Engineer: The target is a MaoC domain protein dehydratase. Its site combines an exposed strand with neighbouring helices and loops.

Target sequence: MPSFNIREGGALPRRDFKADTVQLFLYNAAIWNPHRIHYDLSYTQEHEGHPQLLIDGPLQGDWLTQMVEEWLDGEGELTAFRYSNRQAAYIGEVLIAEGRVTSCDGMVAELSLCLTKQDGITTTVAVANVRFT

Starting minibinder: MDYDLEYDADKGNTVSLNVDLKNPESIASARAQYNAMALKRLRRKAGLKDFDKDLDKVLDLQAEQRDKNHDAVEKSIEKHKGEDSATLRLPID

Predicted complex (target, then binder):
């Protein structure tokens, strides 16, 4: 029997995420992401029109998969994941990760996931598929 | 595609990425996204949960994989020579 209650419409435990300057710098180094919007404030403001440095799209994807892995708690694994970045997220902002089971059958589940700013703007949407062990 | 990145273990353990082949920034972004997914899987296998505390190990893992990742992206781009855009399908693990 699964060790946690899995049903269509069930919510994953919510997570809040935030990146500071150091985390953002190290993350970009680790993934070889040279885009100036992540480290060059003058460029970001003057050429891209953003008020602050941007949080990487892939970092937001990583945060969503982290929420899923914490929910699984070693009793399943991610078998598919897809995401789309919809709106800019900025350094220092708190992003709220939420997820919901959209379908399940006791062996597998599909999850709908999102990251949302505190003002309600969705920055990232994703779908994950998991298989329980 | 409506997604920036797609990973699917049941379709050959692949990552799919849309890229504008005429835009060097799009290529660099696709490479970074692929590196991020590959690094996520390497960290999971190595049990490295805390990125900040394990930074040296995380960077070493990525350095070992980086050349392979970049070669895979380059080979995939070459298969689309002459196209304006493509969906790259890259092996992972």

Analyst: Binder strand 1 pairs with target residues T79 to N85, while helices 1 and 2 cover the target's L26 to N33 stretch. All structures and binding outcomes here are computed, not measured.

Engineer: What's the verdict on L5F+A28Q+K40R? Strand residue L5 pairs with target Y83; in helix 1, A28 has no steady partner and K40 hydrogen-bonds to target T65.

Analyst: Favourable: predicted binding improves, making this the running best. F5 adds target F81, Q28 meets target P34, and R40 adds a salt bridge to target E69. The larger side chains probably reach more surface, though none earns sole credit.

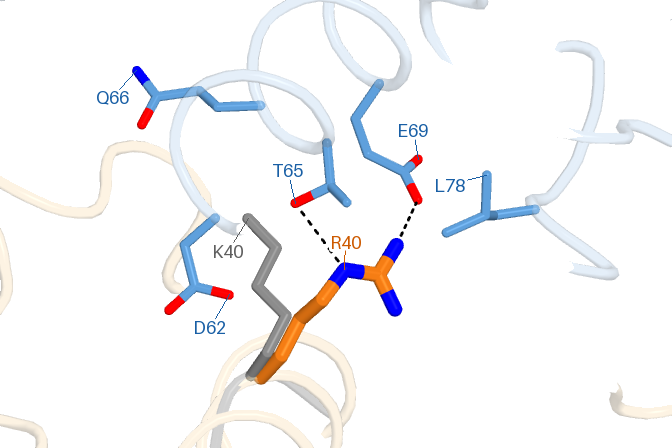
K40R near target T65 and E69, with the old side chain gray, the new orange and target residues blue. Dashes in these pictures mark polar contacts in a single prediction; some don't hold up in repeat predictions, and the text doesn't count them.

Engineer: Does Y3N+D4T+F51L reduce the hold? Y3 lies against target R82 and Y83, D4 bonds along target Y83 to N85, and F51 in helix 2 touches target Y27.

Analyst: Yes, the predicted hold is reduced. L51 gains contacts, but N3 and T4 only graze the target strand, suggesting looser pairing is the cost.

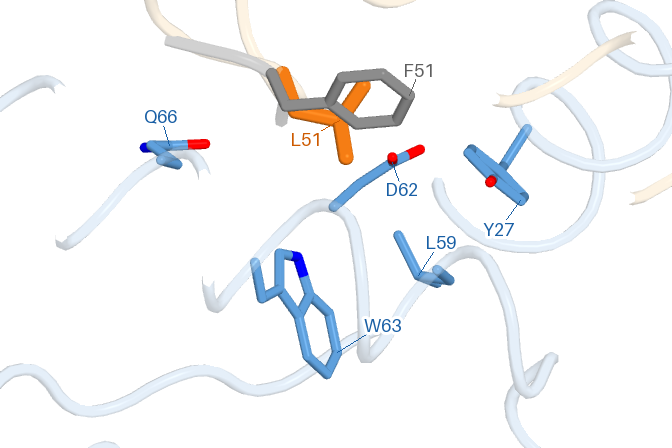
F51L near target Y27, L59 and Q66.

Engineer: Does D10F+A32R+N35R gain or lose affinity? Loop residue D10 forms a salt bridge with target R131; in helix 1, A32 touches target N33 and N35 bonds to target I31's backbone.

Analyst: It loses predicted affinity. F10 rests on target T79, R32 stays on target N33, and R35 adds target W32. That packing may not repay the lost salt bridge and hydrogen bonds.

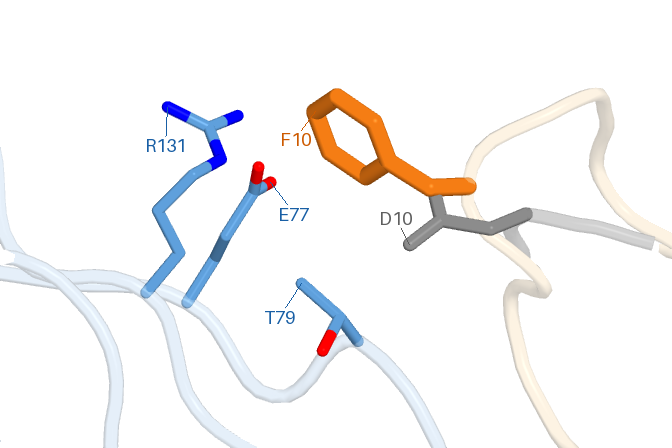
D10F near target T79 and R131.

Engineer: Sort R44G+F51K+D52R: stronger, weaker or no change. R44 in helix 1 pairs with target E69, F51 touches target Y27, and D52 has no steady partner.

Analyst: Weaker, as modelled. None of the new residues holds the target, so losing a charge pair and aromatic packing is the likely cause.

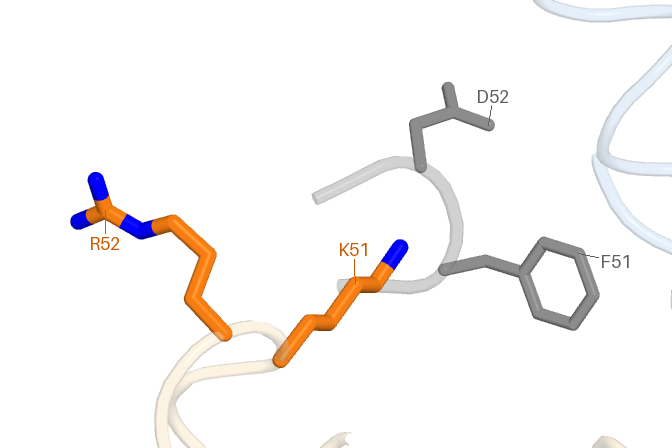
F51K+D52R, with the old binder laid onto the new pose and no target residue close enough to draw.

Engineer: Is Y7Q+A36G+L55Q worth synthesizing for tighter binding? Strand residue Y7 touches target A80 and pairs with target F81, A36 skims target I31 and P58, and L55 meets target L26.

Analyst: No, predicted binding is far worse. Q55 still meets target L26, but Q7 loses its backbone bond and the binder shifts. The ring may have steadied the strand, and glycine may loosen helix 1.

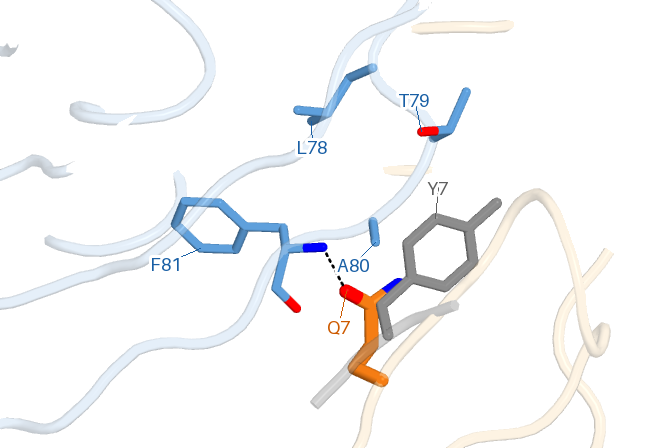
Y7Q near target A80 and F81.

Engineer: Does Y3E+Q33H+M37F do anything to binding? Y3 touches target R82 and Y83; in helix 1, Q33 contacts target P58 and Y83, while M37 lacks a steady partner.

Analyst: Yes, it strengthens predicted binding and becomes the running best. E3 forms a salt bridge with target R82, H33 keeps the hydrogen bond to target Y83 while adding target G57, and F37 reaches target L78. Matched charges and nonpolar packing plausibly both help.

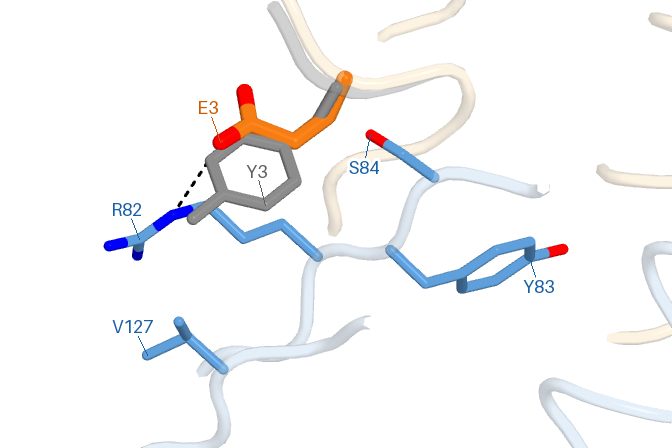
Y3E near target R82 and Y83.

Engineer: What's the verdict on F5M+A36V+L55F? F5 sits against target F81 and Y83, A36 against target I31 and P58, and L55 against target L26.

Analyst: Unfavourable, with much weaker predicted binding. V36 keeps its partners and F55 adds target Y27, but M5 loses target F81 and its backbone bond. The pose moves, perhaps through poorer strand anchoring or crowding by the helices.

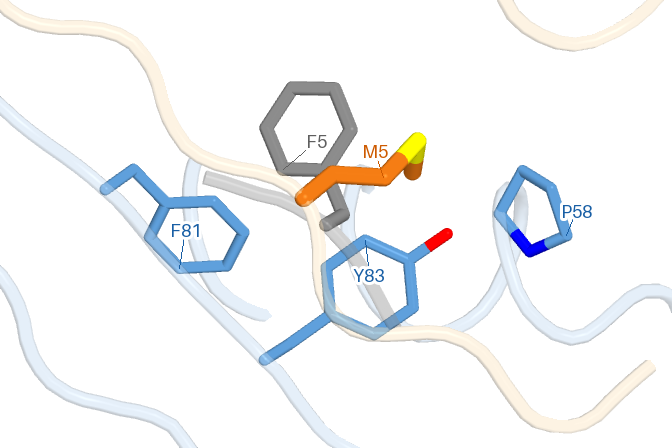
F5M near target F81 and Y83.

Engineer: Does D4N+Q62G+A63K reduce the hold? D4 bonds to target Y83 and N85; in helix 2, Q62 bonds to target A30 and A63 has no steady partner.

Analyst: No, the predicted hold is about the same, so the running best stays. N4 and G62 lose those bonds and K63 adds none, but binder R66 now bonds to target A30, possibly compensating.

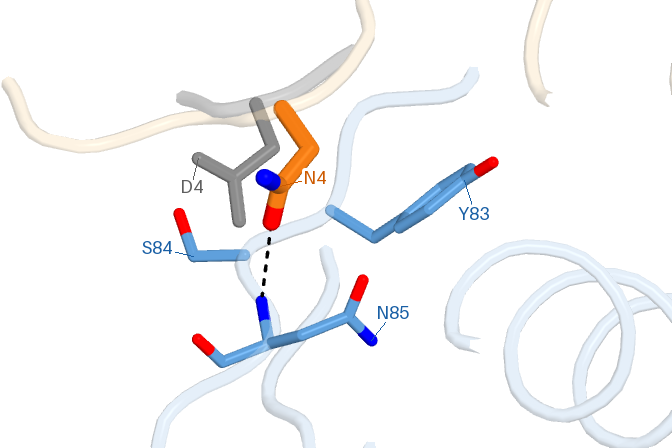
D4N near target Y83, S84 and N85.

Engineer: Does D4A+L55A+L59I gain or lose affinity? D4 bonds to the target strand, while binder L55 and L59 touch target L26 and A30, respectively.

Analyst: It loses affinity in the prediction. A4 only brushes target Y83, while A55 and I59 keep their partners. Since the previous trial tolerated losing D4's bonds, thinner packing from A55 may contribute.

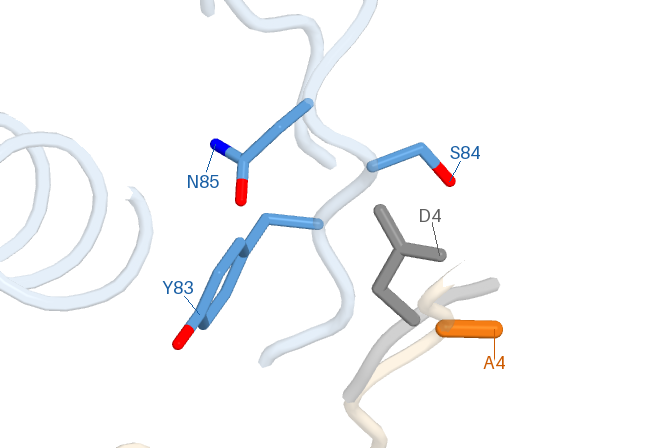
D4A near target Y83, S84 and N85.

Engineer: Sort A36R+R43K+R44I: stronger, weaker or no change. Along helix 1, A36 rests on target I31 and P58, while R43 and R44 graze target D62 and E69.

Analyst: Far weaker in the prediction. The binder cannot be placed reliably, so contacts offer no explanation. Arginine may simply be too large for A36's space.

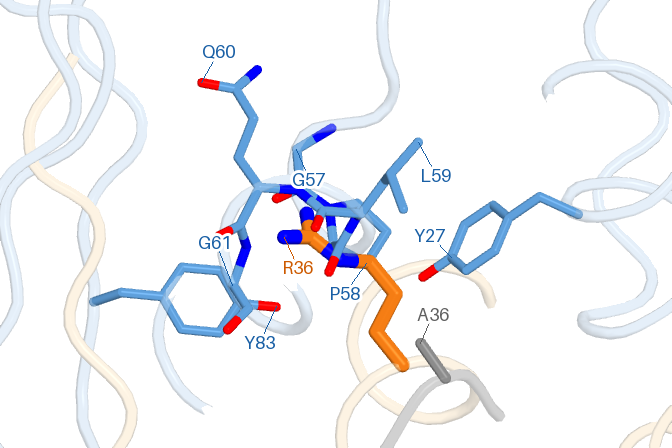
A36R laid onto the earlier design's pose, near target Y27, P58 and Y83.

Engineer: Is F5H+D8G+L59I worth synthesizing? F5 touches target F81 and Y83, strand residue D8 skims target T79 and A80, and binder L59 meets target A30.

Analyst: No, it is expected to bind far worse. I59 adds target L26, but the pose changes: H5 pairs with target N85 and binder Y7 moves to target Y83. The strand seems to slip, perhaps because position 5 needs a nonpolar anchor.

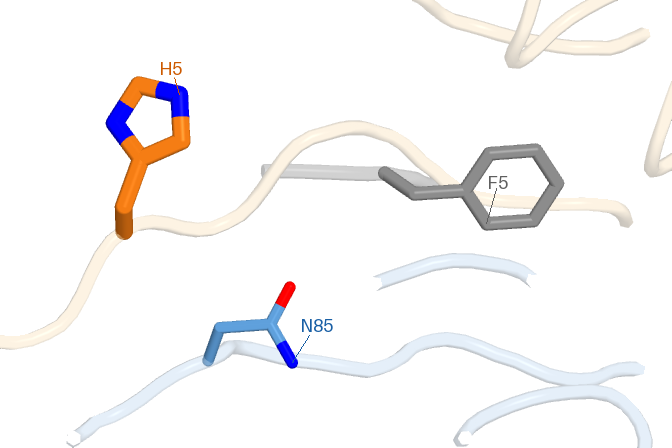
F5H near target N85, with the old binder laid onto the new pose.

Engineer: Does D4E+Y7M+R66A affect binding? D4 and Y7 pair with target Y83 and F81, and R66 in helix 2 leans on target W32.

Analyst: Yes, it greatly weakens predicted binding. E4 takes over target R82 from binder E3, M7 touches target L78, and A66 loses contact. Both replaced strand residues lose their backbone bonds, a likely cause.

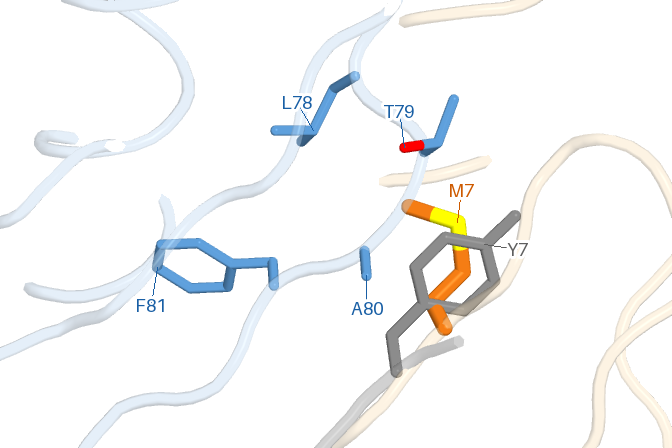
Y7M near target L78, A80 and F81.

Engineer: What's the verdict on F5V+R40K+K49Y? F5 touches target F81 and Y83, R40 contacts target T65 and E69, and loop residue K49 has no steady partner.

Analyst: Unfavourable: predicted binding falls sharply. V5 keeps its backbone bond but loses target F81, K40 trades target E69 for D62, and Y49 grazes target Q66. Valine may be too short, though the changed salt bridge could also matter.

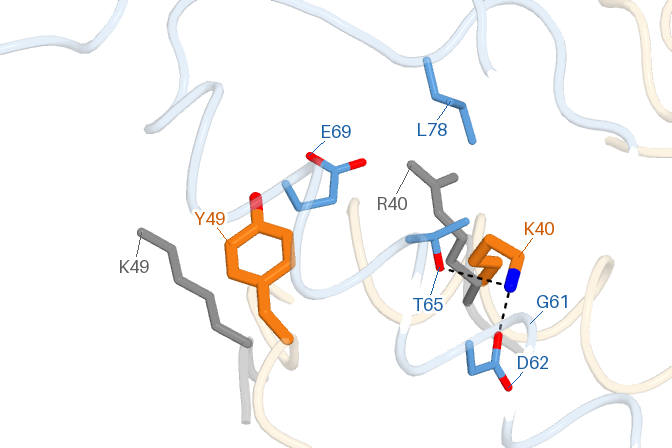
R40K+K49Y with target D62, T65 and E69.

Engineer: Does N35I+L59I+Q62G reduce the hold? N35 bonds to target I31's backbone, while binder L59 and Q62 contact target A30.

Analyst: No, the modelled hold becomes firmer, and this is now the running best. I35 covers target I31 and W32, and I59 spans target L26, A29 and A30. G62 loses contact, but binder R66 again bonds to target A30. Isoleucines probably suit this nonpolar patch, although L59I also appears in losing trials.

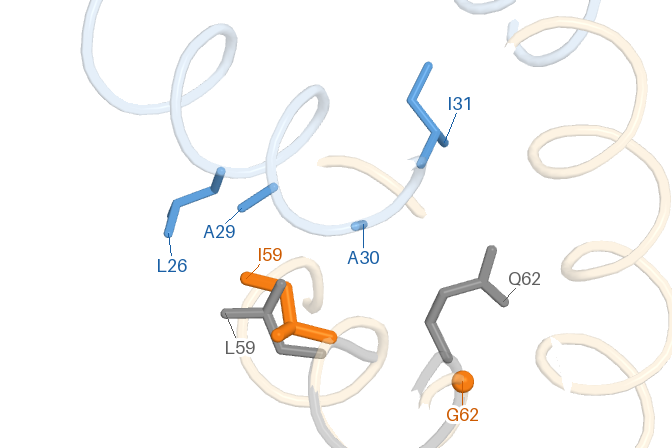
L59I+Q62G near target L26, A29 and A30.

Engineer: Does R44K+F51L+V58L gain or lose affinity? R44 pairs with target E69, F51 touches target Y27 and L59, and V58 in helix 2 skims target A30.

Analyst: It gains predicted affinity and becomes the running best. K44 bridges target E69 and E77, while L51 touches target Y27 and D62 and bonds through its backbone to target Q66. L58 remains marginal. The added polar contacts may explain the gain, and F51L's earlier loss may reflect its companions.

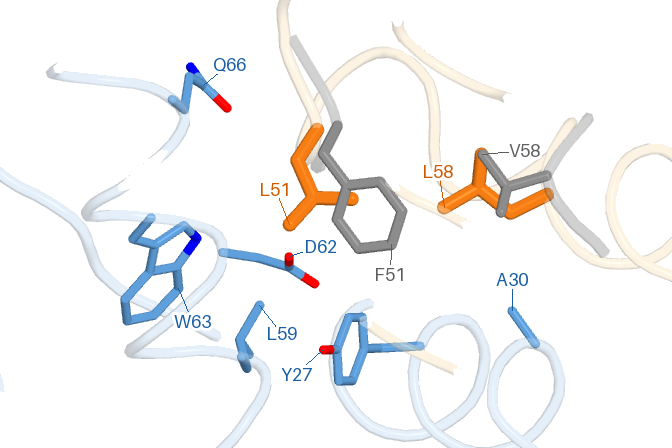
F51L+V58L near target Y27, A30, D62 and Q66.

Engineer: Sort D4P+F5L+E6S: stronger, weaker or no change. D4 and F5 pair with target Y83, F5 also touches target F81, and E6 meets target R82.

Analyst: Essentially no predicted change, so the running best stays. P4 and L5 rest on target Y83 without backbone bonds, and S6 keeps target R82. The contacts don't explain this tolerance.

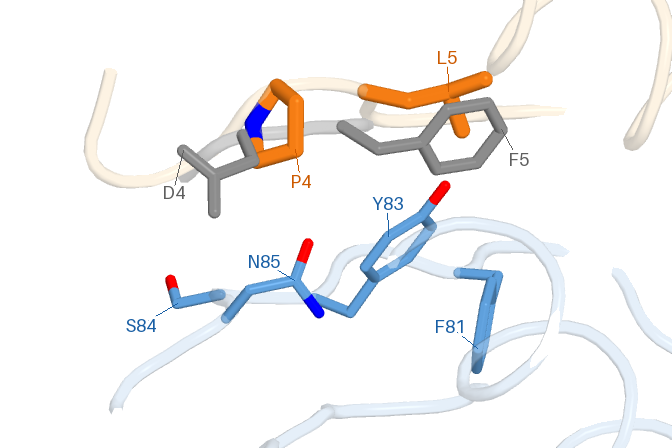
D4P+F5L near target F81, Y83 and N85.

Engineer: Is D4S+D10P+I35V worth synthesizing? D4 bonds to the target strand, D10 pairs with target R131, and I35 covers target I31 and W32.

Analyst: No, predicted binding is far worse. S4 scarcely reaches the strand, P10 loses the salt bridge, V35 loses target W32, and binder E3 releases target R82. Loosening both ends of the strand probably contributes.

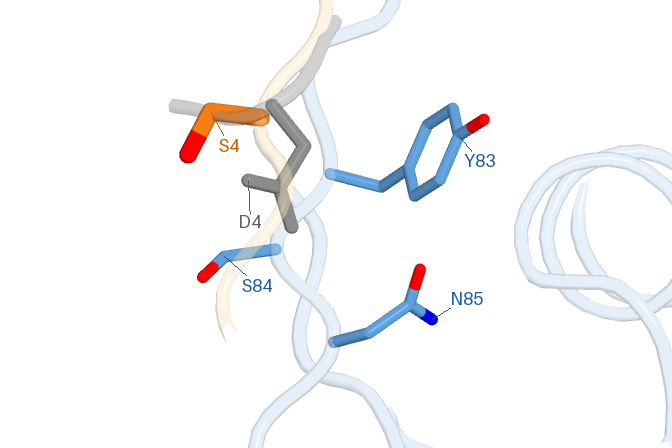
D4S near target Y83, S84 and N85.

Engineer: Which design is best overall?

Analyst: The one carrying Y3E+L5F+A28Q+Q33H+N35I+M37F+K40R+R44K+F51L+V58L+L59I+Q62G. It has a confidently modelled interface and is predicted to bind far better than the start.

Final sequence: MDEDFEYDADKGNTVSLNVDLKNPESIQSARAHYIAFALRRLRKKAGLKDLDKDLDKLIDLGAEQRDKNHDAVEKSIEKHKGEDSATLRLPID

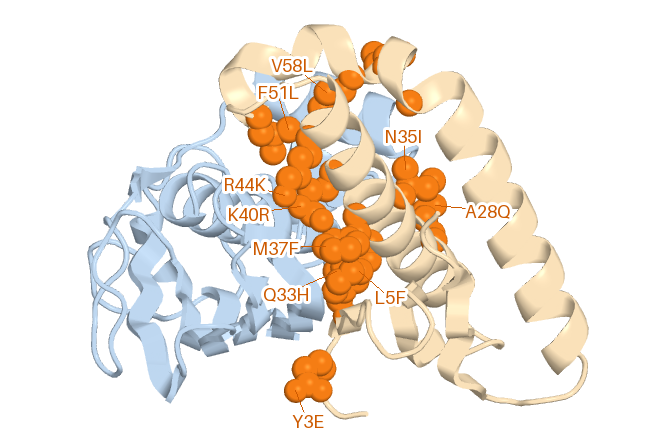
The final complex, with the target pale blue, the binder pale orange and side chains that differ from the start as orange spheres.

Engineer: What does this target want from a binder?

Analyst: The predictions favor a paired strand with a large nonpolar residue at binder position 5, phenylalanine or leucine, and tyrosine at 7. Acidic E3 and D10 flank it, meeting target R82 and R131.

On the helices, they favor H33 bonding to target Y83, and nonpolar side chains at 35, 37, 51, 55 and 59 against the target's L26 to W32 patch and L78. Basic R40, R43 and K44 face target D62, E69 and E77, while binder R66 holds target A30 and W32.

They disfavor variants that put histidine, methionine or valine at binder position 5, replace Y7, D10 or A36, or remove the positive charge at 44. Every replacement comes with others, so these single-position preferences remain inferences.